# Fitting a minibinder to the loops of a CBS domain protein

A phenylalanine stands in a loop of this CBS domain-containing protein from Candidatus Thermoplasmatota, with a lysine right beside it. Nearby, greasy side chains mingle with acids and bases. A 72-residue minibinder addresses this patch with its first and third helices. Every structure here comes from a model, and the effects on binding are predictions from scoring those structures, not measurements.

Target: MLVKEVMSKNPVTINFKQTVLDACKIYKENKVGCIIVTDEDRCIGLVTERDIIERTICEGRDPKTTQIFEIMSSDLKTVHALDNLEKAIEIMKQNNIKKLPVLKEESIIGIITVTDISEARPDLSKRFIDSWVKTRWSD

Starting binder: GPPPDPAQSQRIVKAVLALRHQLEKRGAGAAAYRALVARIRRYLERFRLTEQAERIVRYQERVVERRARELQ

A model of the two together, with the target as the first chain:
Amino acid sequence: MLVKEVMSKNPVTINFKQTVLDACKIYKENKVGCIIVTDEDRCIGLVTERDIIERTICEGRDPKTTQIFEIMSSDLKTVHALDNLEKAIEIMKQNNIKKLPVLKEESIIGIITVTDISEARPDLSKRFIDSWVKTRWSD
Amino acid sequence: GPPPDPAQSQRIVKAVLALRHQLEKRGAGAAAYRALVARIRRYLERFRLTEQAERIVRYQERVVERRARELQ
């Protein structure tokens, strides 16, 4: 089963030149865990609500004039649309992350989440959850 | 050599995007865009970037170089 068959299409995106205030308005209107930062169709980073809090508000920066690229995270893990789900799970597990941008020829075409995988392949999700629970309990 | 520094890589990505944004905002001419291409190439020569940061910076080099040619 391929990533493209399971992923959420039409990820919520923002252009890198838009402001933090623009990102806040997107969060206000959308139930998402992150916003993908783009230059045209290319994924160049992501921004979370925590990023906005820590890197704008706590730094005393004005959301109306701060560009989103100034506070985004640009060191991303991604998967390709034609990768198998097992690869996406492995990347998520190894990096302790629950969401991956999905690329096709450098363009962002979706986002795949642990929830998406759980719904499509409960057997794979069970192995991932079991491994994650064991790691946390053995701490 | 030492592995790439993610924090430095992100600072370089952001610097390139900031410089490009400034040129676009002020309606700069071809010479300014060519100067930015030269600066981007110097960053790529001087610093070891993470894989993702390098992909972004090399993409910016192509975009800025294209813009310089369009304005000639």

Initially, binder L17 rests on target F16, I44 and F69, while binder R20 and E24 form salt bridges with target D39 and K17, respectively. Swaps are always in the binder, and each variant is compared with the template, the best design so far.

## The hydrophobic patch and its rim

What does R20N/Q52W do?

Prediction: The calculation strongly disfavors it. No reliable pose emerges. Asparagine gives up the charge that pairs binder R20 with target D39, and tryptophan adds bulk where binder Q52 only grazes target C43, S74 and L76. Either could be responsible.

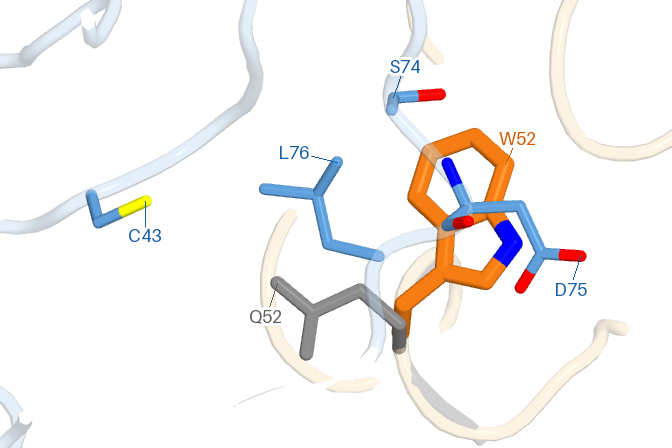
Q52W overlaid near target C43, S74, D75 and L76, with the old side chain gray, the new one orange and target residues blue. Here and below, any dashes link polar atoms that lie close in one sampled model; only those that persist from model to model count as bonds in the text.

How does L17V/Q60L fare?

Prediction: Affinity is expected to fall sharply. The binder adopts a different pose, with its V17 against target K17 instead of the hydrophobic patch. Binder L60 cannot make glutamine's hydrogen bond to target D39 and finds no lasting partner.

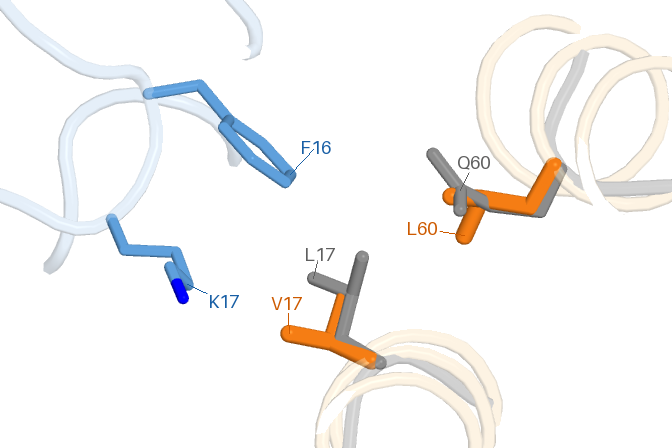
L17V/Q60L near target F16 and K17, with the old binder superimposed.

What about L17F/E24L?

Prediction: This pair is heavily disfavored. Binder F17 keeps leucine's partners and adds target D39 and M72, but L24 merely leans on target K17, without the salt bridge. Binder Q10 and Q60 also lose hydrogen bonds, though Y59 gains one. Touching more residues does not guarantee a better fit.

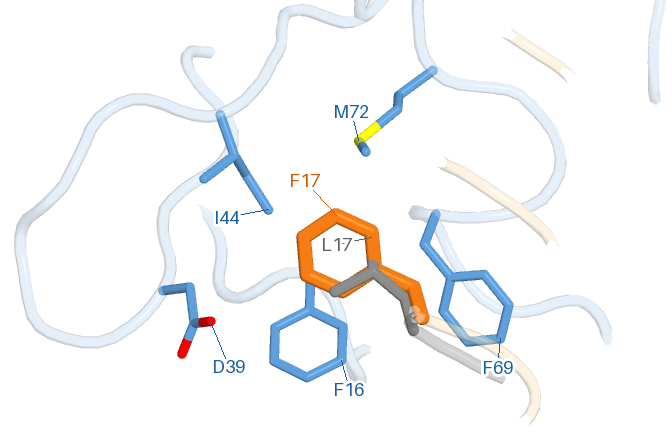
L17F among target F16, D39, I44, F69 and M72.

What happens with A18G/Q52S?

Prediction: The calculation favors it. Binder S52 nestles against target D75, hydrogen-bonding to it and to the backbone of target L76, where glutamine hardly made contact. Binder G18 largely lets go of target F69, and binder K14 now leans on that ring. A short hydroxyl seems to suit the loop, though the credit cannot be divided. Both swaps enter the template.

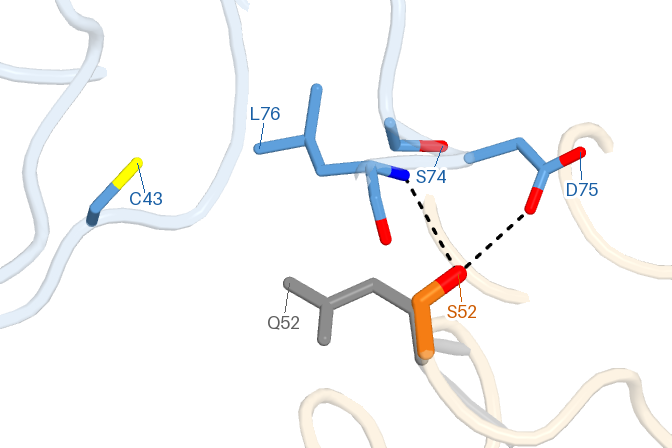
Q52S beside target C43, S74, D75 and L76.

## The acidic residues and exposed backbone

How does Q10H/R20H compare?

Prediction: A large loss of affinity is expected. The model cannot place the binder with confidence. In the template, binder Q10 hydrogen-bonds to the backbone of target S74, and binder R20 pairs with target D39. Histidine, shorter than arginine and mostly neutral, is probably a poor stand-in for that salt bridge.

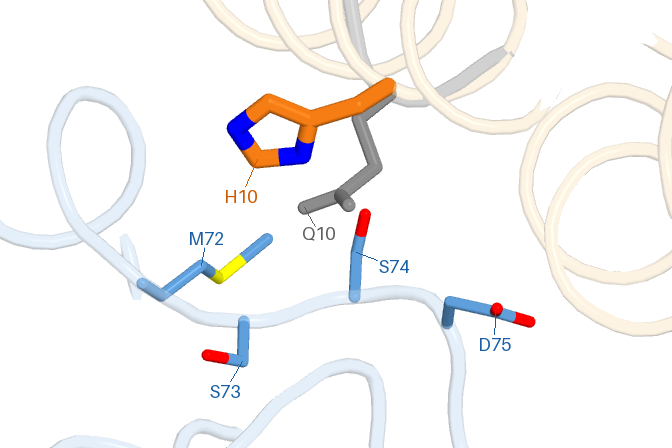
Q10H overlaid near target M72, S73, S74 and D75.

What comes of P6K/Y59N?

Prediction: The calculation shows no real preference. Binder K6 gains a salt bridge with target D75, which proline only brushed. Binder N59 hydrogen-bonds to target R42 but drops tyrosine's contacts with target D39 and E40, and binder Q10 and K14 lose contacts too. Gains and losses may cancel, and the template stays.

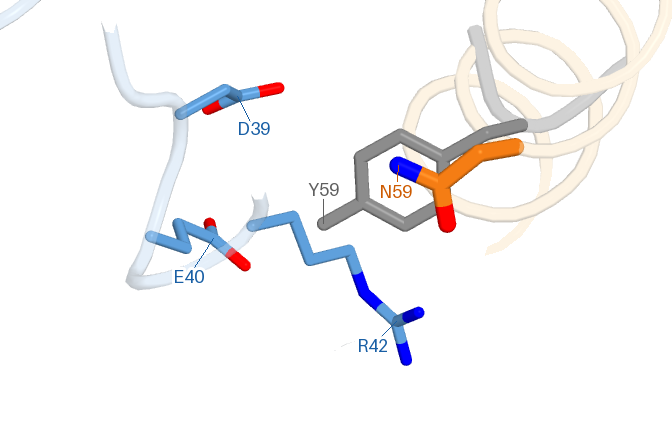
Y59N beside target D39, E40 and R42.

What is the effect of Q60E?

Prediction: It is expected to reduce affinity. Binder Q60 hydrogen-bonds to target D39, whereas glutamate, nearly identical in shape, sets one negative charge beside another. Repulsion is the likely cause. Binder Q10 also loses its bond to the target S74 backbone.

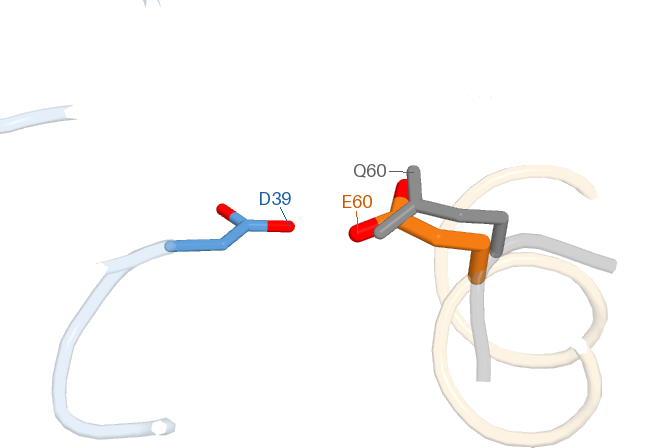
Q60E next to target D39.

How does K14W/R66H perform?

Prediction: It is strongly disfavored. No dependable complex appears. Binder K14 normally lies along target F69 and E70 and hydrogen-bonds to the latter's backbone, a reach that a rigid indole may not reproduce. Binder R66 also gives up its salt bridge with target E40, so the cause is uncertain.

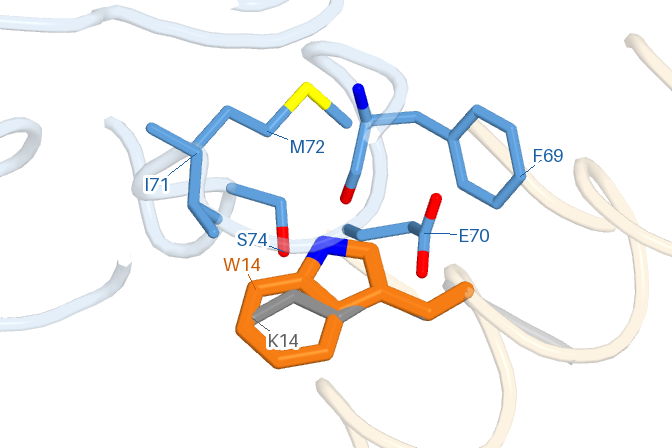
K14W overlaid near target F69, E70, I71, M72 and S74.

## Around target F16 and K17

What does P6D/L17Q do?

Prediction: Expected affinity drops steeply. The binding pose becomes uncertain. Glutamine brings a polar amide to the spot where binder L17 meets target F16, I44 and F69, while binder D6 would put an acid near target D75. Both are plausible liabilities.

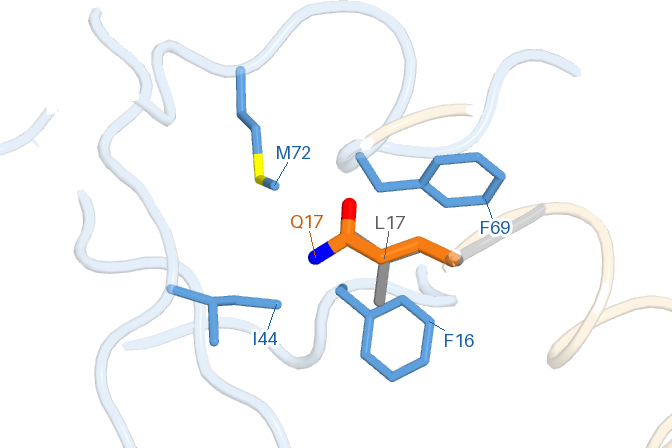
L17Q overlaid among target F16, I44, F69 and M72.

What about E24D?

Prediction: This swap is expected to enhance affinity. Binder D24 keeps the salt bridge with target K17 and now packs against it too. The shorter acid may hold the lysine more snugly. Still, binder R20 ends up near that positive charge, and binder Q10, K14 and S52 each shed a contact, so the gain is only partly explained. E24D joins the template.

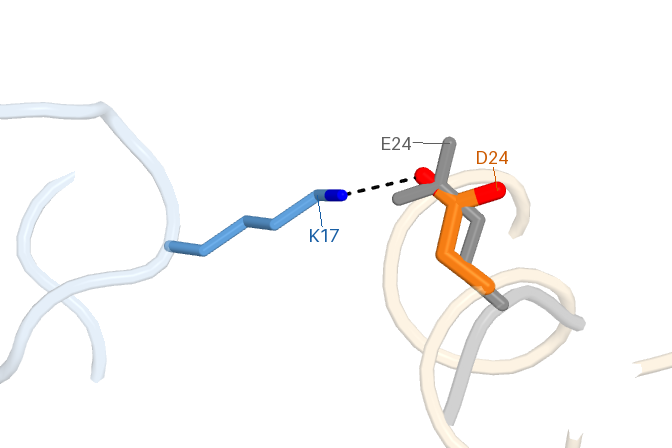
E24D beside target K17.

How does Q10W/L17E fare?

Prediction: The calculation disfavors it by a wide margin. The binder shifts pose: its E17 leaves the hydrophobic patch to hydrogen-bond with target S74, and its W10 trades glutamine's hydrogen bond for packing on target I44 and S74. The cost of burying a charge could explain the move.

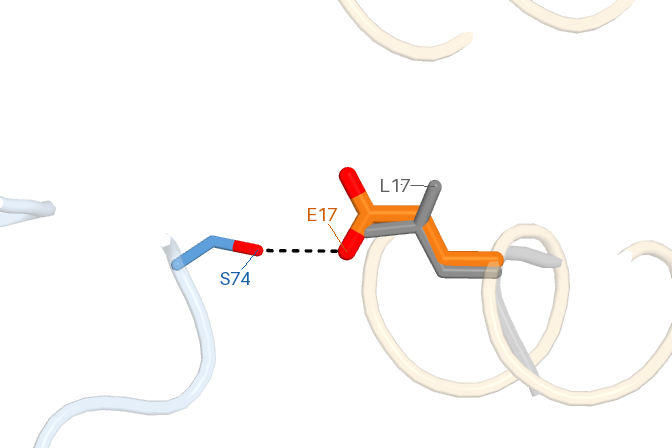
L17E near target S74, with the old binder superimposed.

What happens with H21F/Q60F?

Prediction: The pair is favored by the calculation. Binder F21 keeps histidine's partners, target K17, Q67 and F69, with a greasier ring. Binder F60 exchanges a hydrogen bond to target D39 for packing against target F16, D39 and I44, and binder Y59 switches its hydrogen bond from target E40 to D39. Fuller hydrophobic coverage probably helps, though neither swap is tested alone. Both carry into the template.

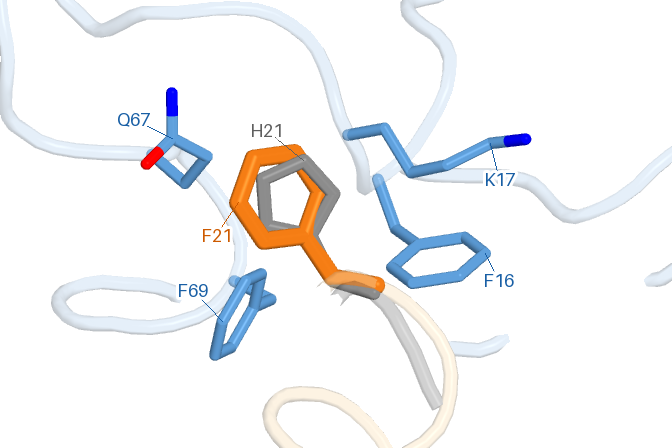
H21F among target F16, K17, Q67 and F69.

How does R20E/Y59H compare?

Prediction: Much weaker binding is expected. The model finds no convincing arrangement. Both binder positions serve target D39 in the template, R20 through a salt bridge and Y59 through a hydrogen bond and packing. Charge reversal is the natural suspect, but this pair cannot settle the matter.

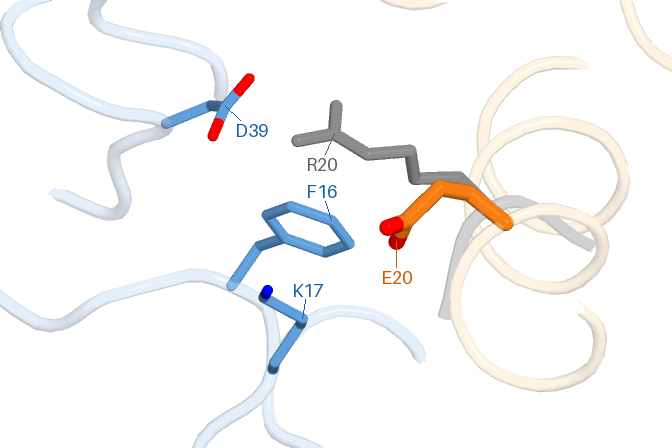
R20E overlaid near target F16, K17 and D39.

What is the effect of L17K?

Prediction: It is strongly disfavored. The pose is no longer reliable. With no accompanying swap, this variant isolates binder position 17: target F16, I44 and F69 suit leucine's branched hydrocarbon and presumably offer nothing to compensate a buried positive charge.

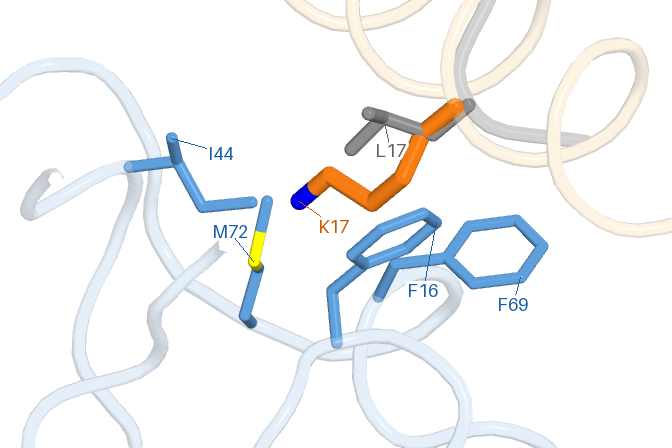
L17K overlaid among target F16, I44, F69 and M72.

## The helical edge and the strands

What comes of K14Y/R66W?

Prediction: A major reduction in affinity is expected. Binder Y14 packs on target F69 and E70, but the backbone hydrogen bond moves from target E70 to M72. Binder W66 makes no stable contact where arginine skimmed target E40. Although binder I56 picks up target S74, binder L17 loses target I44, suggesting a disturbed core.

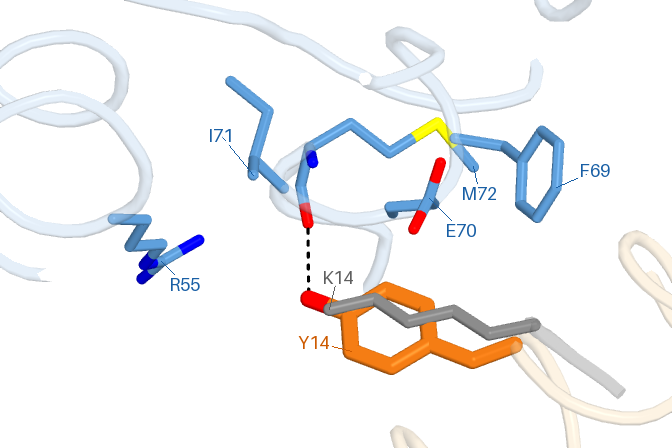
K14Y near target R55, F69, E70, I71 and M72.

How does R55D perform?

Prediction: Expected affinity is essentially unchanged. Binder R55 scarcely meets target R42, and aspartate hydrogen-bonds to it through the binder's backbone, which needs no particular side chain. Binder R62 gains a salt bridge with target E106, to no clear benefit. The template is kept.

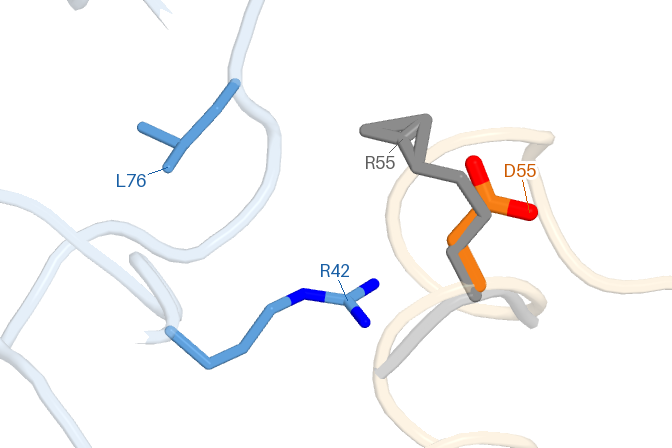
R55D near target R42 and L76.

What does Y59H do alone?

Prediction: The calculation rates it level with the template. Binder H59 preserves tyrosine's packing on target D39 and R42 and its hydrogen bond to D39, and also bonds to that residue's backbone. New contacts from binder S52, R55 and V63 bring no evident advantage. Either polar ring seems adequate, and tyrosine stays.

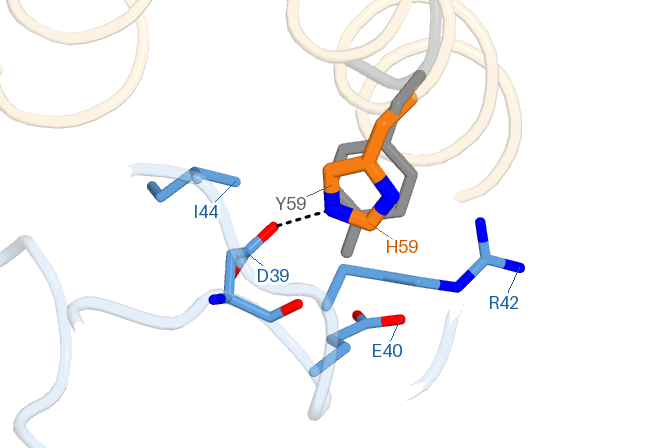
Y59H beside target D39, E40, R42 and I44.

What does R20E do alone?

Prediction: It is heavily disfavored. Binder E20 forms a salt bridge with target K17, replacing an awkward meeting of positive charges, but the bridge to target D39 disappears and binder L17 slips off target I44. D39 appears to be the more valuable partner, and this swap could account for the R20E/Y59H result.

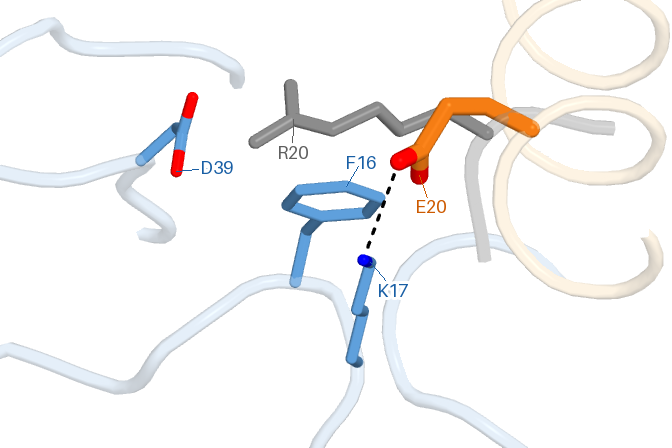
R20E near target F16, K17 and D39.

What about I56F?

Prediction: Affinity is expected to decline. Binder F56 retains isoleucine's contact with target I44 and adds target C43. However, binder F60 loses target F16 and D39, and binder Y59 loses its hydrogen bond to D39. The larger ring probably displaces its neighbors on helix 3.

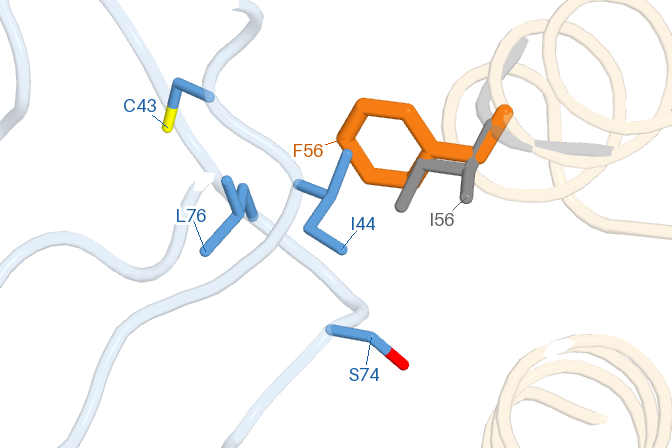
I56F near target C43, I44, S74 and L76.

## What this target wants

The best design carries A18G/H21F/E24D/Q52S/Q60F. The calculation favors it strongly over the start, and its interface is modelled with confidence.

Final binder: GPPPDPAQSQRIVKAVLGLRFQLDKRGAGAAAYRALVARIRRYLERFRLTESAERIVRYFERVVERRARELQ

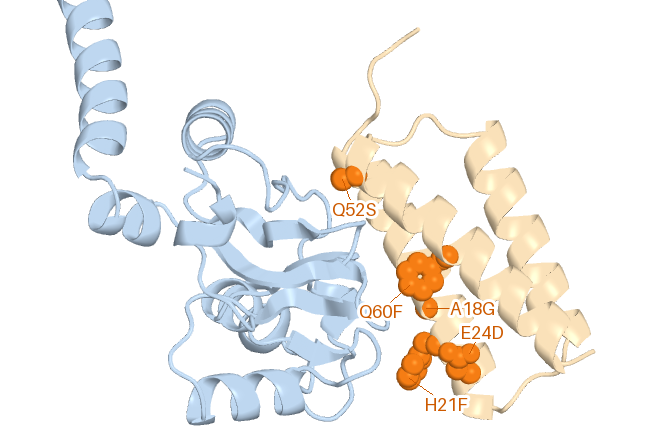
The final complex, with the target pale blue, the binder pale orange and changed side chains as orange spheres.

The predictions favor a well-fitted hydrophobic center. Binder L17 covers target F16, I44 and F69, flanked by phenylalanines at binder positions 21 and 60 and a compact isoleucine at 56. Every variant that replaces L17 fares much worse, although only lysine is tested alone.

Around that center, the calculation favors specific polar partners: binder R20 for target D39, a short acid at binder position 24 for target K17, and flexible binder K14 for the target E70 backbone. Binder S52, introduced together with G18, supplies a small hydroxyl for target D75. Binder position 59 accepts tyrosine or histidine against target D39 and R42, and position 55 tolerates either charge.

The predictions argue against a charge at binder position 17, acids at 20 or 60 near target D39, and extra bulk at 56. Large aromatics at 14 also look risky, on the evidence of paired swaps only. A new contact seems worth having mainly when it leaves the central packing and the bridge to target D39 intact.